Editing a minibinder against a RelE/ParE family toxin

The target was a type II toxin-antitoxin system RelE/ParE family toxin from Lewinellaceae.

Target sequence: MVGQPFRVSFSRKFRDRLKEIYDYTRRSASPAVATKVLNGIREEAQKLEKLPSSRPIYPGSEPLESEVRYTSVWSYKIIFEVIPSQMLVRILTIRHDAEDPETVLGDLE

Starting minibinder: MSKSRKERLEEAFQEAFRLFGRYAFELARLAREGDEEAYRRVEKIHEALRKRLEALVEELEELQ

Modelled complex:
């Protein structure tokens, strides 16, 4: 039907990284906190079924022939590909904002 | 016009979780530097944020 939302597909890498995020958060805080964080990530990813091309281009991806964009949730960026010919969003991975603004500067050099 | 209680709790959770992660990175740095006194001070802040996150989740679940 005309006007159908995009399908959102989760890559294996995305699912693996979600498990890592859940396991880390559960150990460092609690299962309840980890569940809320994971649910927030899944909800943000599912929102991409609508207007996925309204999100910003992932920095450095411009030379790629595919449309790679990102959206933010908590301290993470969900990185995804938009495939308009298939009405598909493919979630490629999720990354923590890797740079500590000022307190873990040595880790990122 | 004003934010609902749920909206305020969600915003509080978002801010607390952001700080929790930031202080976790700071603890890792202080541990590497061997600054034991600073580490213990930041550890107390990080623990308070952990307890706040747990309380916020609990309160949000009660609104369901």

All structures and changes in binding described here were predicted by computation, not measured.

The first mutant carried Y39F, in binder helix 2, where the tyrosine had no lasting contact with the target. Predicted binding, given this edit, stayed about level. The phenylalanine made no lasting contact either, so the hydroxyl probably mattered little to the interface. The starting design was retained.

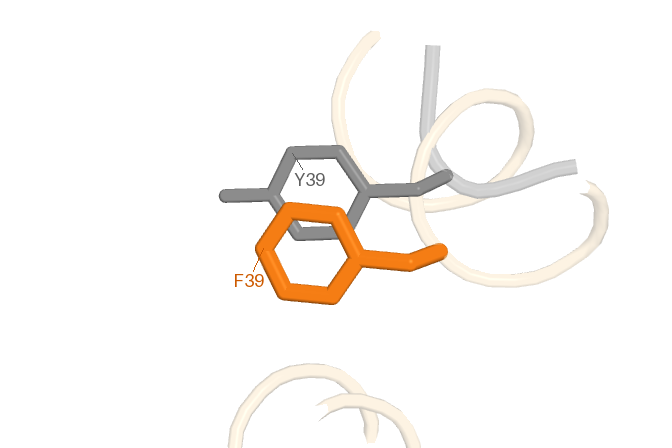
Y39F, with the old side chain in gray and the new one in orange; target residues, blue in close-ups, are too distant to appear here. Only one of the repeated predictions is pictured each time, with dashes for its possible hydrogen bonds; some don't hold up in repeat predictions, and the text doesn't count them.

V57D replaced a helix 2 valine that rested against target A32 and V33. The computed verdict was greatly reduced binding, and the edit was dropped. The mutant could not be placed reliably on the target. A likely reason is that burying a carboxylate against two nonpolar side chains strips away its water without offering a partner in return.

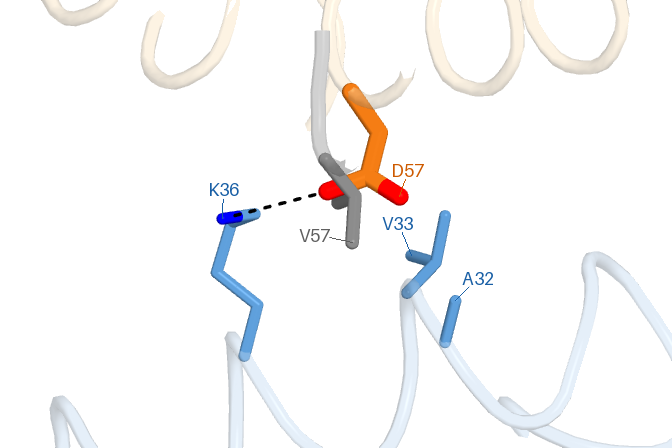
V57D beside target A32, V33 and K36.

R32G removed a helix 1 arginine that had no stable contact with the target. Introducing it left the predicted affinity essentially unchanged. The glycine also stayed clear of the interface, suggesting that binding did not depend on this side chain. The binder kept R32.

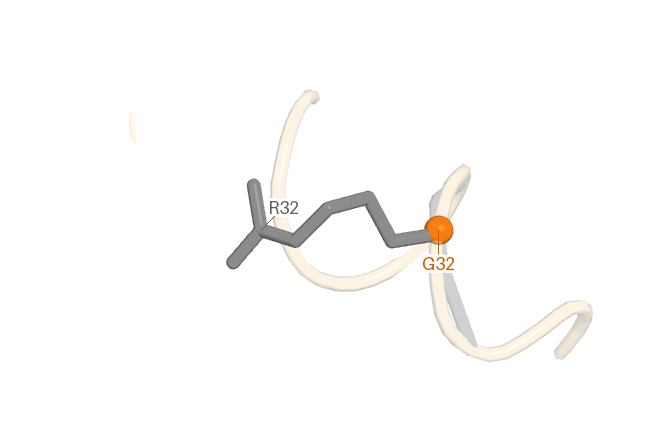
R32G, with the old binder laid onto the new pose and no target residue near enough to draw.

F17Y added a hydroxyl to a helix 1 ring lying against target V37, W74 and Y76. One would expect this variant, from the modelling, to bind more tightly than the starting design. The tyrosine preserved those contacts and formed hydrogen bonds to target T25 and Y76, so the gain plausibly came from adding polar partners without giving up aromatic packing. This became the best design so far.

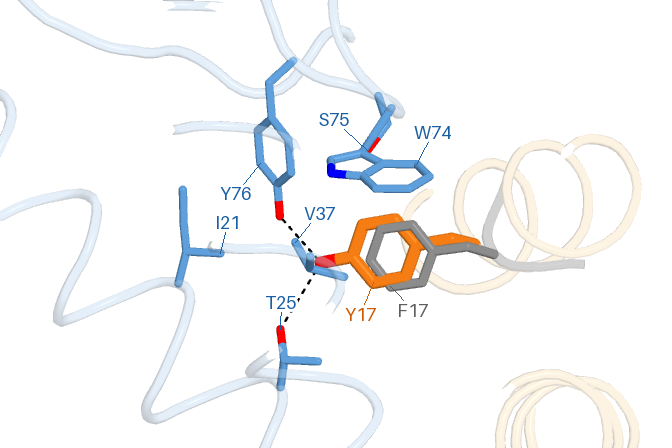
F17Y among target I21, T25, V37, W74, S75 and Y76.

Q14G removed a helix 1 side chain that leaned on target W74. With this edit, predicted binding rose. The glycine only grazed W74, so the contacts did not explain the gain, although a small residue may leave the large indole more room. Q14G was carried forward with F17Y.

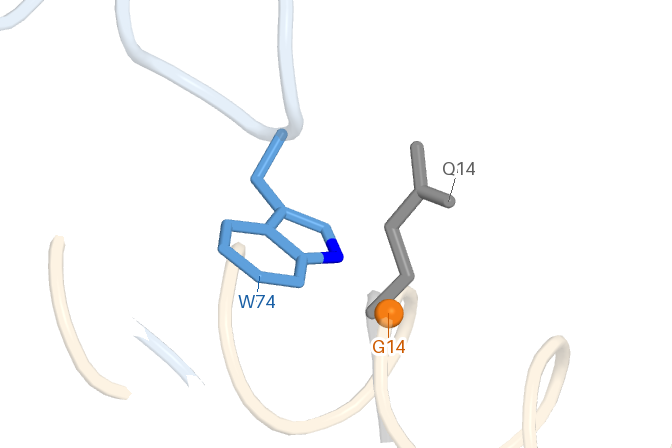
Q14G next to target W74.

F13Q put a polar amide in place of a helix 1 ring that touched target V33, K36, V37 and W74. The predicted verdict was sharply reduced binding. No trustworthy bound arrangement emerged, probably because glutamine could not cover this broad nonpolar patch as the ring had. F13 stayed.

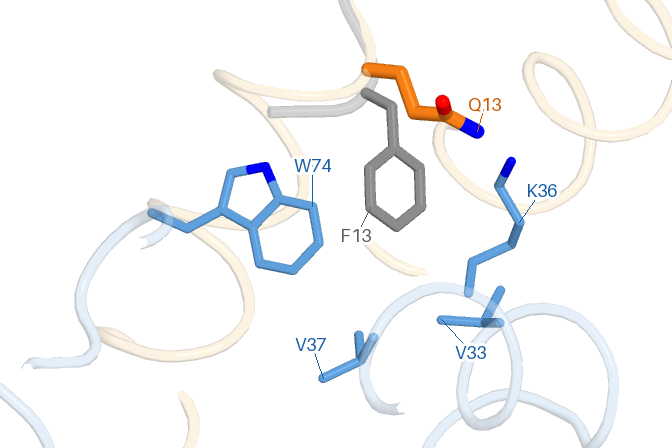
F13Q with target V33, K36, V37 and W74.

R18Y/L53F changed both helices: R18 in helix 1 lay against target W74, and L53 in helix 2 against target V33. Introducing the pair greatly decreased the computed affinity, and it was discarded. Y18 met target S75 instead of W74, F53 touched target A29 and V33, and binder Y17 also reached V33. Meanwhile binder F13, F20 and E54 lost their contacts with target V37, A29 and S30, respectively. The new rings may have shifted the binder, but this mutant alone could not apportion the blame.

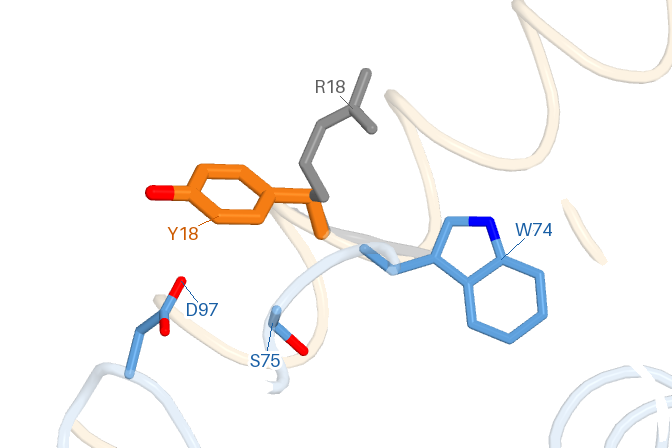
R18Y, from the R18Y/L53F mutant, near target W74, S75 and D97.

F25M exchanged a helix 1 ring that spanned target H96, A98 and E99 for a flexible thioether. The variant would be expected to bind about as tightly as the best design so far. Methionine retained only A98, and binder L60 lost touch with target K36, which suggested some tolerance at this edge of the site. The edit was not kept.

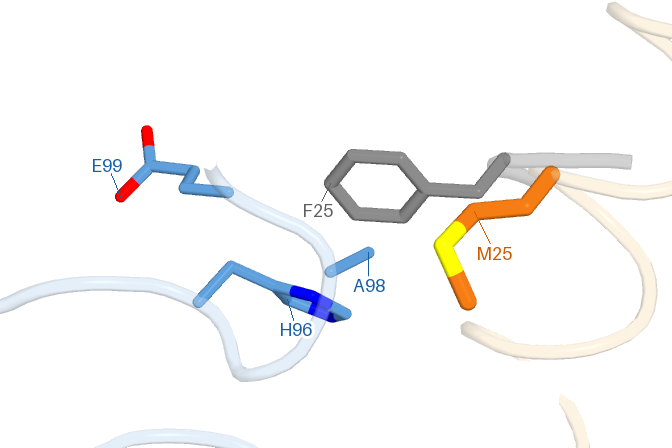
F25M beside target H96, A98 and E99.

G14F/R18T altered two helix 1 neighbours of target W74, which the glycine brushed and the arginine rested on. Predicted binding dropped with this pair, and neither edit was retained. F14 reached target K36, V37 and W74, while T18 only skimmed W74 and S75. Binder E10 gained packing against K36 and L60 lost it, and binder F13 and Y17 both came away from W74. The new ring may have displaced established contacts, though losing the arginine could also have been responsible.

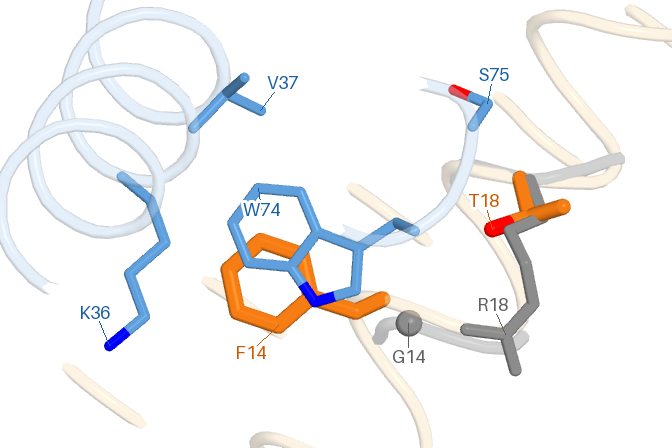
G14F/R18T with target K36, V37, W74 and S75.

G14L/R50Y enlarged the same glycine beside target W74 and replaced a helix 2 arginine that touched target A29. The verdict from the prediction was much weaker binding, so both edits were dropped. With no dependable model of the complex, the cause remained open; crowding at either position was possible.

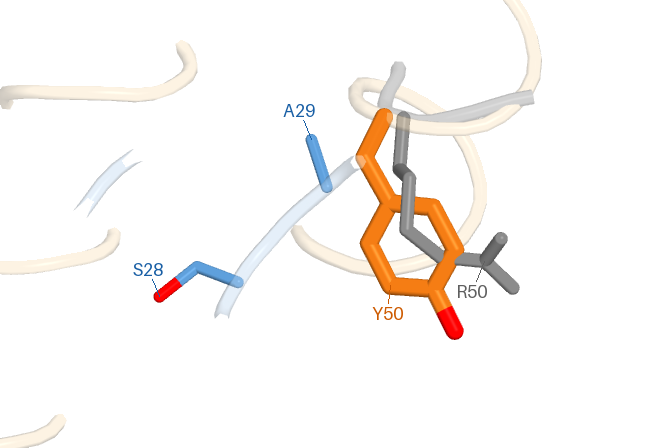
R50Y, from the G14L/R50Y mutant, near target S28 and A29.

G21T/A24G added a side chain in helix 1 where glycine scarcely reached target H96, and removed a methyl group that sat against target Y24. Introducing the pair increased the predicted affinity. T21 both rested against H96 and hydrogen-bonded to it, while G24 kept only a faint contact with Y24. Threonine offers a hydroxyl and a small nonpolar surface, both suited to histidine, making it the likelier contributor, but neither edit was tested alone. Both joined the best design so far.

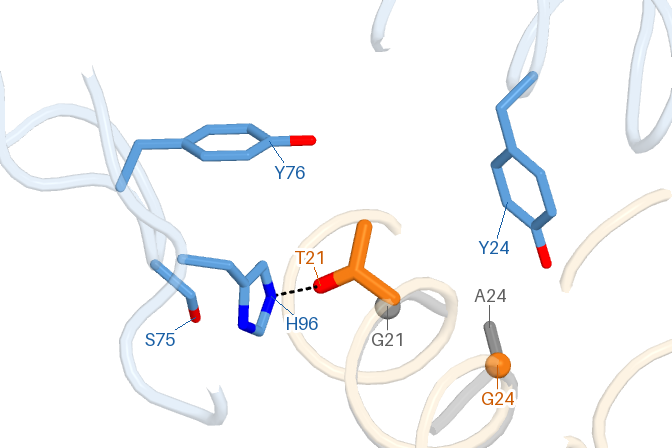
G21T/A24G with target Y24, S75, Y76 and H96.

Y17F took the hydroxyl back off binder Y17, which now touched target V37, W74 and Y76 and hydrogen-bonded only to Y76. One would expect this variant to bind about as tightly as the best design so far. Phenylalanine kept the same packing partners. The hydroxyl thus seemed to matter less than before, perhaps because the bond to target T25 was already absent. Y17 was retained.

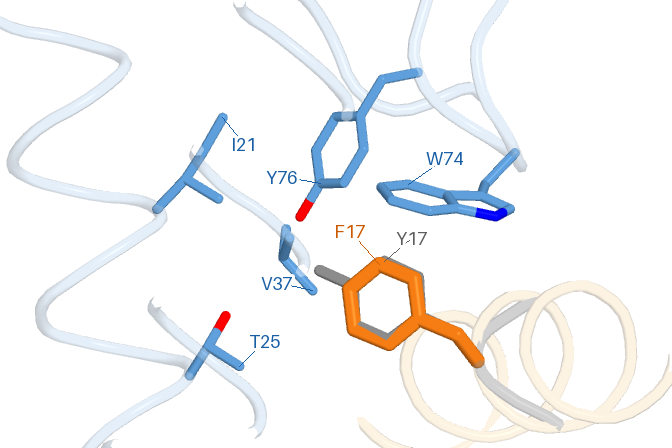
Y17F among target I21, T25, V37, W74 and Y76.

G24W/F25V changed adjacent binder residues, the glycine that grazed target Y24 and the ring that covered target H96, A98 and E99. Modelled binding fell steeply, and the pair was rejected. W24 settled against Y24, V25 held only A98, and binder Y17 regained its hydrogen bond to target T25. Since F25M had given up the same contacts at little cost, the bulky tryptophan or valine's poorer fit to a helix may have been the problem.

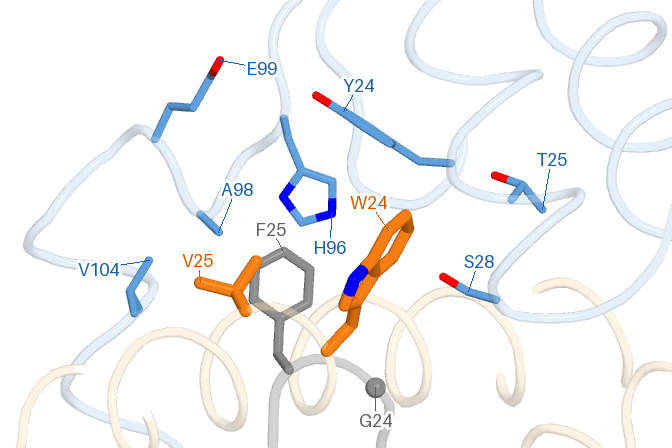
G24W/F25V with nearby target residues, including Y24, T25, H96, A98 and E99.

R18Y was then made alone, replacing the arginine that lay on target W74. The computed verdict was greatly reduced binding, and R18 stayed. The tyrosine touched target W74 and S75, and binder T21 gained a hydrogen bond to S75, so the contacts did not account for the loss. Arginine's positive charge may have suited the indole face or the nearby target D97. This edit might also have been enough to explain the R18Y/L53F result.

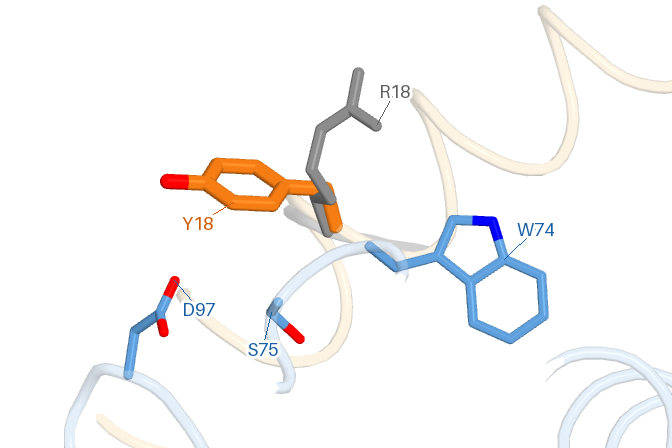
R18Y alone, beside target W74, S75 and D97.

R22K/F25M replaced a helix 1 arginine that lightly touched target H96, along with the ring over H96, A98 and E99. Introducing these edits decreased the predicted affinity, and they were not kept. K22 had no lasting target contact, M25 touched H96 and A98, and binder Y17 again bonded to target T25. The earlier neutral result for F25M cast suspicion on R22K, although that comparison predated G21T/A24G.

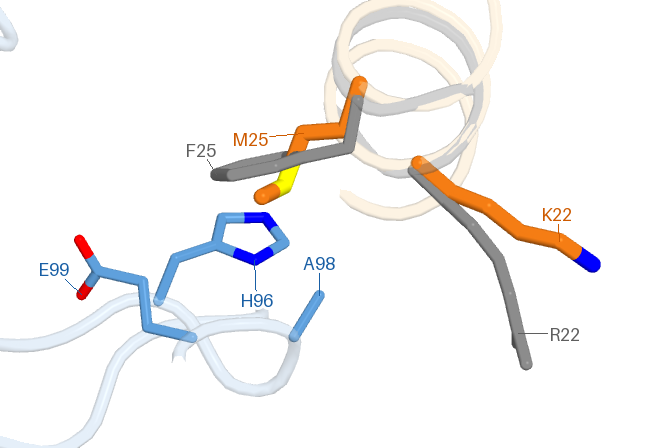
R22K/F25M near target H96, A98 and E99.

R18W put an indole in place of the binder arginine resting on target W74. Compared with the best design so far, this variant would be expected to bind far more weakly. W18 contacted target S75 rather than W74, and binder T21 gained a hydrogen bond to S75. As with tyrosine, a rigid, neutral ring seemed a poor substitute for a flexible, charged chain. The edit was dropped.

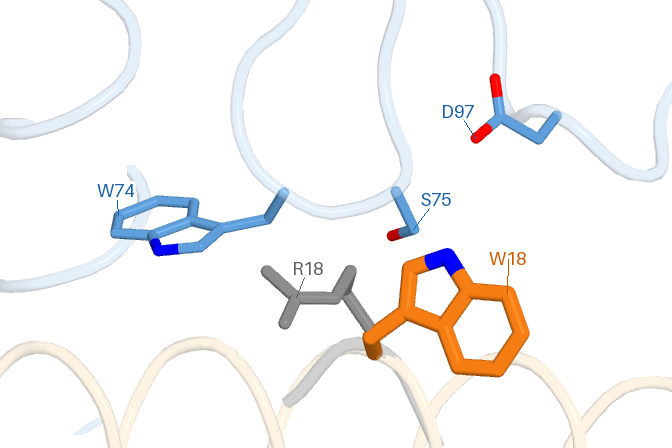
R18W beside target W74, S75 and D97.

The best design overall carried Q14G/F17Y/G21T/A24G. It was predicted to bind far better than the starting design, with a confidently modelled interface.

Final sequence: MSKSRKERLEEAFGEAYRLFTRYGFELARLAREGDEEAYRRVEKIHEALRKRLEALVEELEELQ

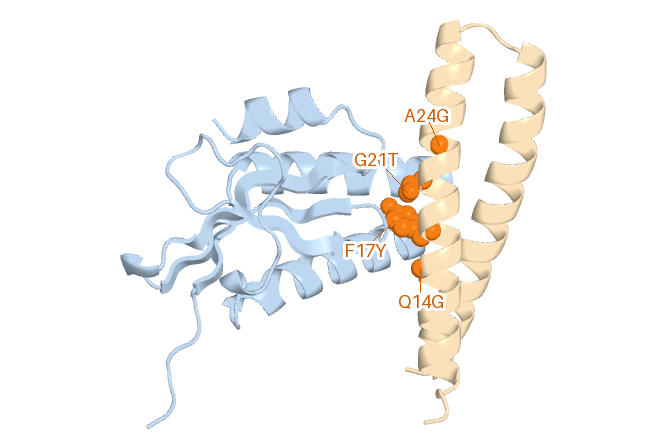
The final complex, with the target in pale blue, the binder in pale orange and the side chains that differ from the start as orange spheres.

Against this target, the predictions favored a nonpolar core, with binder F13 and an aromatic residue at 17 together covering target V33, V37, W74 and Y76, and binder V57 against target A32 and V33. Tyrosine at 17 helped at first, though phenylalanine later did as well. Around the core they favored glycine at 14, arginine at 18, and threonine at 21, facing target H96, together with glycine at 24. Methionine was tolerated at 25 as a single edit. The salt bridge from binder E10 to target K36 and the packing of binder F20, R50, L53, E54 and L60 completed the interface, but none of these was tested alone.

The predictions disfavored glutamine at 13 and aspartate at 57, suggesting that both positions should stay nonpolar, and they disfavored tyrosine and tryptophan at 18. Bulky residues at 14 or 24 also appeared best avoided, although they were tried only alongside other edits.